# Reading mutations in a minibinder for ribosomal protein uS10

The target was eukaryotic small ribosomal subunit protein uS10: MSSAIVMTPPPSSLKAGTSTKPGFEHIITPKIHRIRITLSSRNVKAIETVCSRITTAGKAKNVGIKGPVRMPTKVLRITTRKTPCGEGSKTWDRYELRIYKRVIDLNATAEQVKEITNVQIEAGVDVEITISDN

The starting design was a 92-residue minibinder: SDNVFNAVEGISEEDFRMLMMLIIMIMHGASDRRVMRAGRRFMRRNGVSRRQLRRIIRFFRSERGQRAMIRWLLSDELTLPSFLRRMKRAYQ

The site lay mostly on target strands, where Leu76, Ile78, Tyr95, Leu97 and Ile99 offered a hydrophobic surface, accompanied by the charged Asp126 and a loop residue, Arg42. The binder met it with helices 2 and 5.

All structures and binding effects described here were predicted by computation, not measured. Each mutant was made from, and compared with, the best design so far, called the reference. Mutated positions always belong to the binder.

## Methionine 21 to arginine

Changing methionine 21 to arginine rendered the binder less sticky toward the target in the prediction. Met21, in helix 2, had rested against the target's Ile78, whereas arginine only grazed Ile78 and Thr80. A charged group was probably a poor substitute beside this hydrophobic surface.

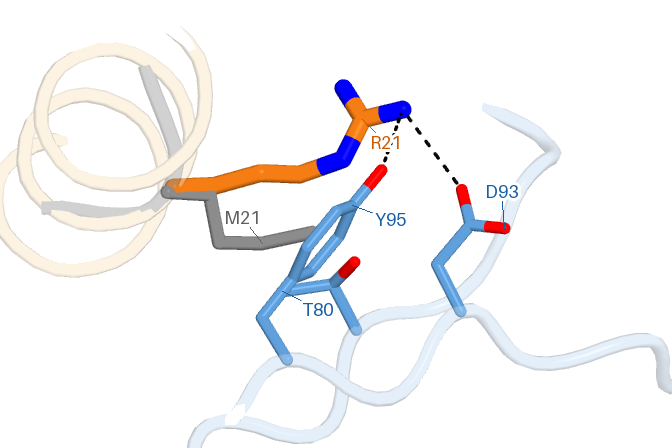
Methionine 21 to arginine, with the old binder laid onto the new pose, the old side chain gray, the new one orange, and target Thr80, Asp93 and Tyr95 blue. Throughout, dashed lines are the polar contacts of just the one model drawn; the description keeps to bonds found in a majority of the models.

## Methionine 27 to arginine

In this binder, methionine 27 to arginine greatly reduced predicted binding. Met27, in helix 2, had lain against the target's Arg42 and hydrogen-bonded to it through the backbone. The mutant could not be placed reliably on the target, perhaps because the two arginines repelled each other.

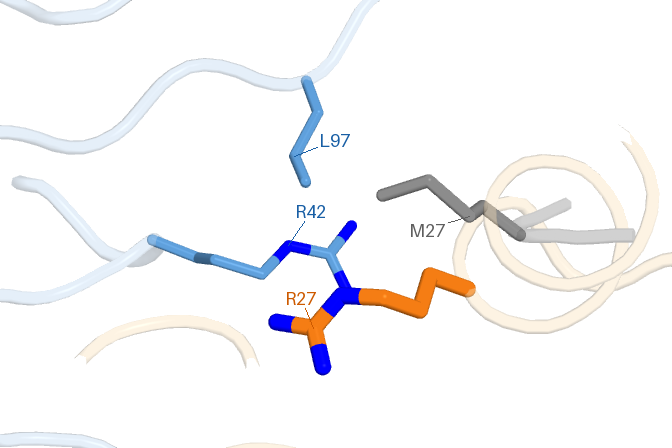
Methionine 27 to arginine, with target Arg42 and Leu97.

## Methionine 21 to glutamate

Mutating methionine 21 to glutamate brought a decline in predicted binding. Glutamate still leaned on the target's Ile78, so the contact itself survived. With both charges now disfavored, the position appeared to prefer a nonpolar side chain.

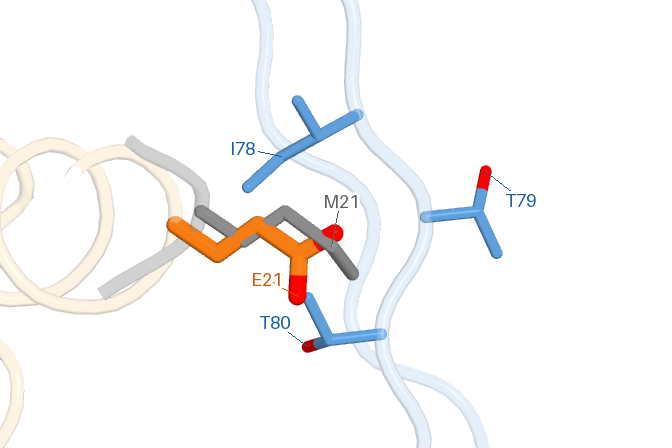
Methionine 21 to glutamate, with target Ile78, Thr79 and Thr80.

## Isoleucine 24 to tryptophan and isoleucine 70 to leucine

Together, isoleucine 24 to tryptophan and isoleucine 70 to leucine made the modelled binder far less sticky. Ile24 in helix 2 had contacted the target's Leu76 and Ile78, and Ile70 in helix 5 its Arg42 and Ile99. No dependable bound arrangement emerged. The bulky tryptophan may have crowded the interface, but neither mutation was tested alone.

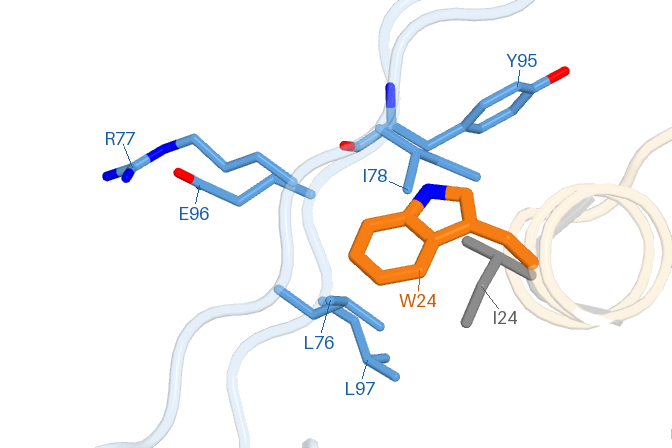
Isoleucine 24 to tryptophan, with the mutant laid onto the earlier pose beside target Leu76, Ile78, Tyr95 and Leu97.

## Isoleucine 70 to valine

Isoleucine 70 to valine boosted predicted binding greatly. Valine, one carbon smaller, kept the contacts with the target's Arg42 and Ile99, while those of helix 2 shifted. Binder Arg17 gained a hydrogen bond to the backbone of target Thr79, binder Met20 replaced Met21 and Ile24 against target Ile78, and binder Met21 replaced His28 against target Tyr95. Trimming the branched side chain may have let the helices seat differently. This mutant became the reference.

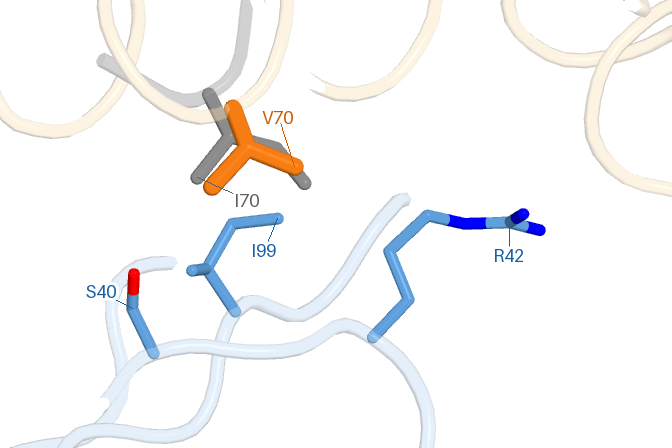
Isoleucine 70 to valine, with target Ser40, Arg42 and Ile99.

## Leucine 73 to tyrosine

With leucine 73 to tyrosine came a steep decline in computed binding. Leu73, in helix 5, had nestled against the target's Leu76, Leu97 and Ile99. Tyrosine gave up Leu97 and added packing and hydrogen bonds with target Lys74 and Val75, while binder Arg17 lost its bond to the target. The large ring probably disturbed the fit by more than the new contacts repaid.

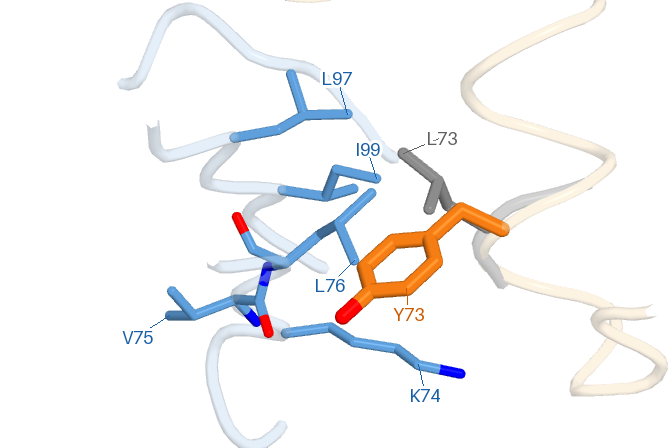
Leucine 73 to tyrosine, with target Lys74, Val75, Leu76, Leu97 and Ile99.

## Arginine 71 to asparagine

Arginine 71 to asparagine left the modelled binder about as sticky as before. Arg71, in helix 5, had formed a salt bridge with the target's Asp126, which asparagine scarcely reached. A new bridge between binder Asp76 and target Lys74 may have compensated, or the original may have contributed little. The reference kept Arg71.

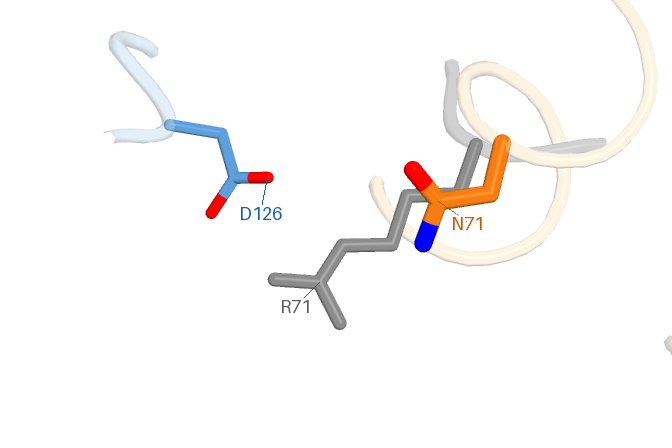
Arginine 71 to asparagine, with target Asp126.

## Methionine 20 to phenylalanine

Methionine 20 to phenylalanine sharply reduced predicted binding. Met20, in helix 2, had spanned the target's Leu76 and Ile78, but phenylalanine held only Ile78. Despite some gains elsewhere, binder Arg17, Met21 and Ile24 lost their respective contacts with target Thr79, Tyr95 and Leu76. The rigid ring seemed to unsettle the helix.

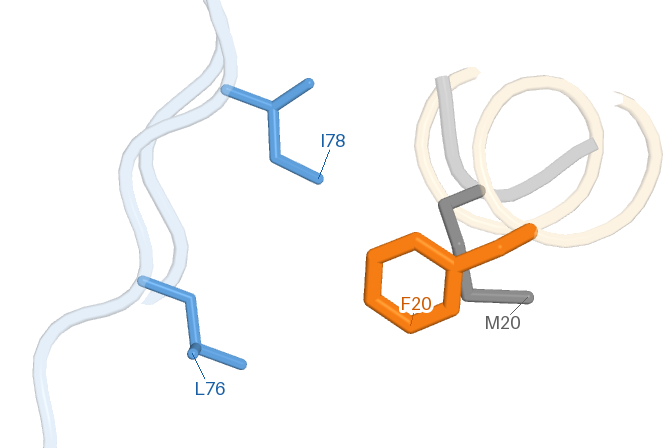
Methionine 20 to phenylalanine, with target Leu76 and Ile78.

## Methionine 20 to leucine and glutamate 77 to aspartate

Combining methionine 20 to leucine with glutamate 77 to aspartate gave no real shift in predicted binding. Leucine retained only the target's Ile78, and loop position 77 made no lasting target contact in either form. Losing the Leu76 contact was therefore unlikely to explain the phenylalanine result by itself. Neither mutation was kept.

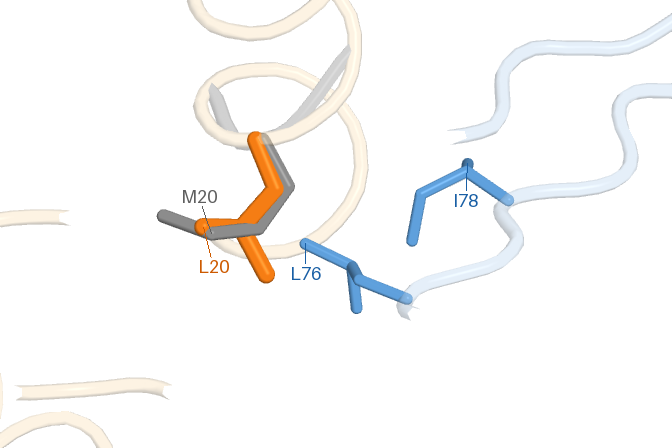
Methionine 20 to leucine, with target Leu76 and Ile78.

## Leucine 53 to phenylalanine

Leucine 53 to phenylalanine rendered the binder much less sticky in the model. Neither side chain, in helix 4, steadily touched the target, so direct contacts did not explain the result. Binder Arg17, Met20 and Met21 all lost or changed target partners, suggesting that extra bulk within the binder displaced helix 2.

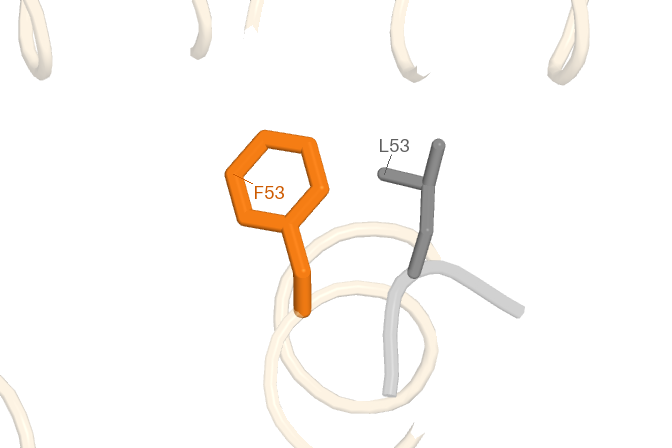
Leucine 53 to phenylalanine, with no target residue near enough to draw.

## Valine 70 to methionine and leucine 73 to methionine

Valine 70 to methionine and leucine 73 to methionine together boosted predicted binding. Position 70 kept the target's Ile99 and exchanged Arg42 for Ser41, while position 73 retained target Leu76, Leu97 and Ile99. Flexible, unbranched methionines may have followed this surface more closely, although their separate contributions were unknown. Both joined the new reference.

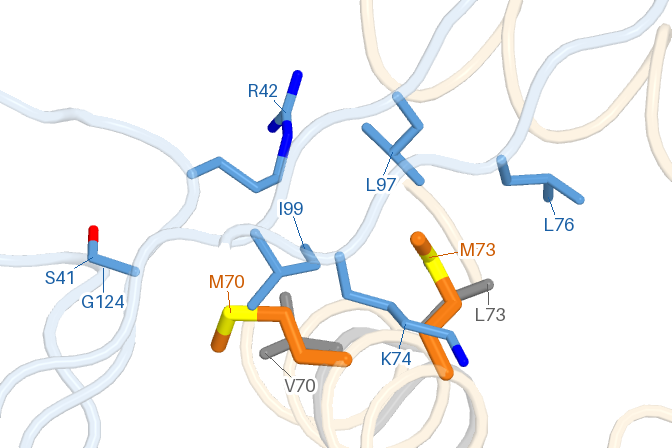
Valine 70 and leucine 73 to methionine, with target Ser41, Arg42, Leu76, Leu97 and Ile99.

## Arginine 17 to isoleucine and methionine 20 to tyrosine

Pairing arginine 17 to isoleucine with methionine 20 to tyrosine produced a large decline in expected binding. Arg17 had bonded to the target's Thr79 backbone and Met20 had covered its Leu76 and Ile78, but the mutant had no trustworthy placement. Isoleucine's side chain cannot donate that hydrogen bond, and tyrosine again put a ring at position 20, so either could have been responsible.

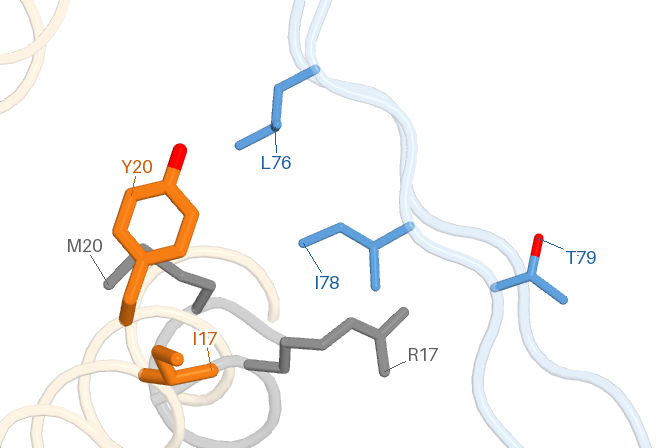
Arginine 17 to isoleucine and methionine 20 to tyrosine, with target Leu76, Ile78 and Thr79.

## Aspartate 76 to proline

Aspartate 76 to proline made the modelled binder neither appreciably more nor less sticky. This loop position had no persistent target contact before or after, and apparently tolerated proline's restricted backbone. The reference stayed unchanged.

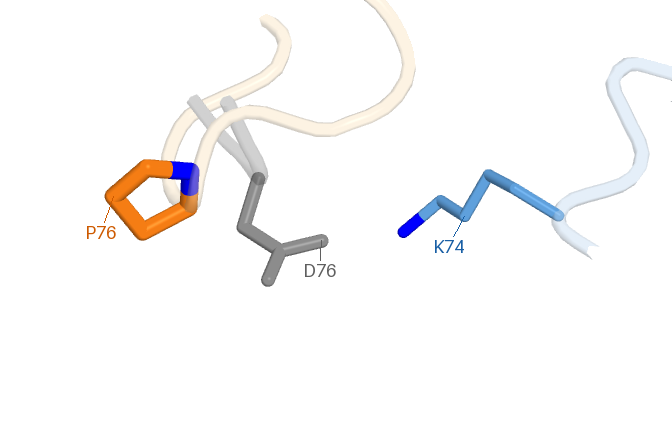
Aspartate 76 to proline, with target Lys74.

## Methionine 70 to phenylalanine and methionine 73 to threonine

Methionine 70 to phenylalanine with methionine 73 to threonine strongly reduced computed binding. Phenylalanine kept the target's Ser41 and Ile99 and added Arg42. Threonine touched target Lys74 and Ile99 but missed Leu76 and Leu97, and binder Met20 also lost Leu76. Poorer coverage of these leucines was a plausible cause, though crowding by the ring could not be excluded.

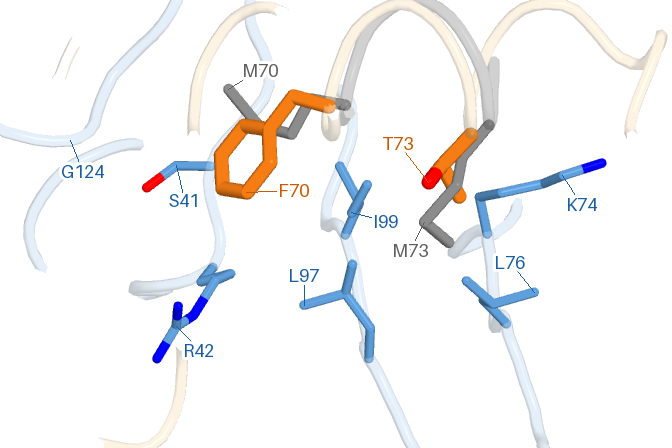
Methionine 70 to phenylalanine and methionine 73 to threonine, with target Ser41, Arg42, Lys74, Leu76, Leu97 and Ile99.

## Methionine 69 to phenylalanine

Changing methionine 69 to phenylalanine yielded essentially no shift in predicted binding. This helix 5 position kept its contact with the target's Leu97 and added Leu76. There seemed to be room for a ring but little reward, and the mutation was not retained.

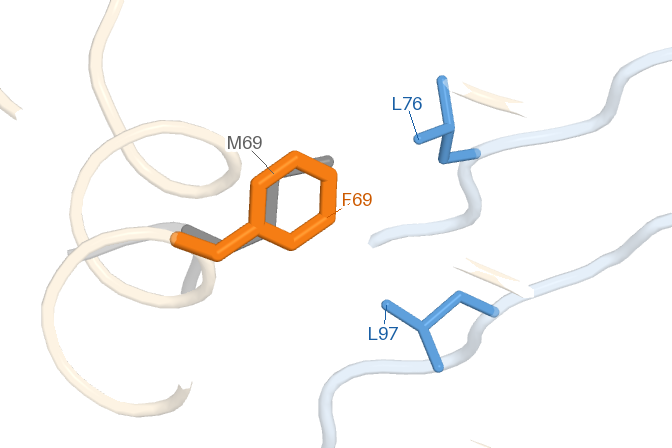
Methionine 69 to phenylalanine, with target Leu76 and Leu97.

## Methionine 20 to arginine

Methionine 20 to arginine left predicted stickiness about level with the reference. Arginine preserved contact with both Leu76 and Ile78 of the target, probably using the flexible hydrocarbon part of its side chain much as methionine had. Met20 stayed.

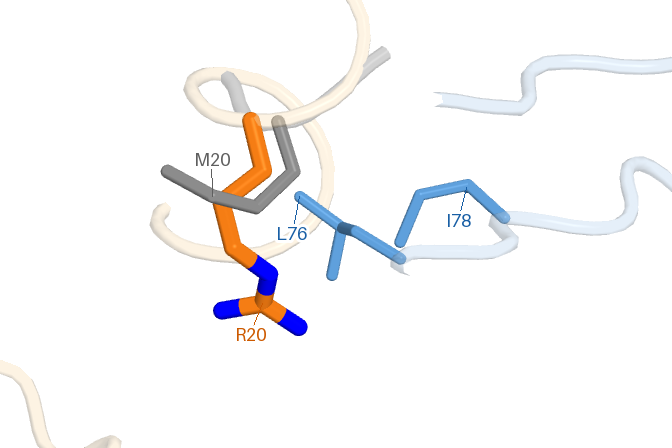
Methionine 20 to arginine, with target Leu76 and Ile78.

## The final design and what the target favored

The best design carried isoleucine 70 to methionine, reached by way of valine, and leucine 73 to methionine. It had a confidently modelled interface and was predicted to bind far better than the start.

Its sequence was: SDNVFNAVEGISEEDFRMLMMLIIMIMHGASDRRVMRAGRRFMRRNGVSRRQLRRIIRFFRSERGQRAMMRWMLSDELTLPSFLRRMKRAYQ

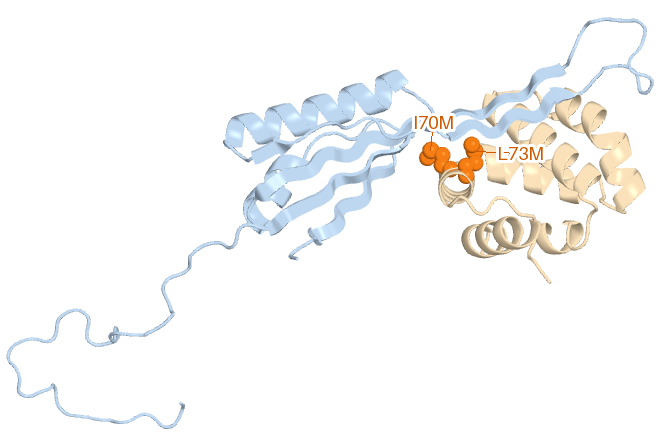
The final complex, with the target pale blue, the binder pale orange, and the side chains that differ from the start as orange spheres.

The predictions favored nonpolar coverage of the target's Leu76, Ile78, Tyr95, Leu97 and Ile99, supplied mainly by binder positions 20, 21, 24, 25 and 27 in helix 2 and 69, 70, 73 and 74 in helix 5. Paired methionines did best at 70 and 73. Position 20 accepted methionine, leucine or arginine, all nonaromatic, and position 69 accepted methionine or phenylalanine. Among polar contacts, the final design had hydrogen bonds from binder Arg17 to the target's Thr79 backbone and from binder Gln66 to its Arg42, while the salt bridge from binder Arg71 appeared dispensable.

The predictions argued against charge at binder position 21, arginine at 27, phenylalanine at 20 or 53, and tyrosine at 73. Isoleucine at 17, tyrosine at 20, tryptophan at 24, leucine or phenylalanine at 70 and threonine at 73 were suspect, though tested only in pairs. Overall, they favored side chains that conformed to the hydrophobic strands without disturbing how the two helices sat.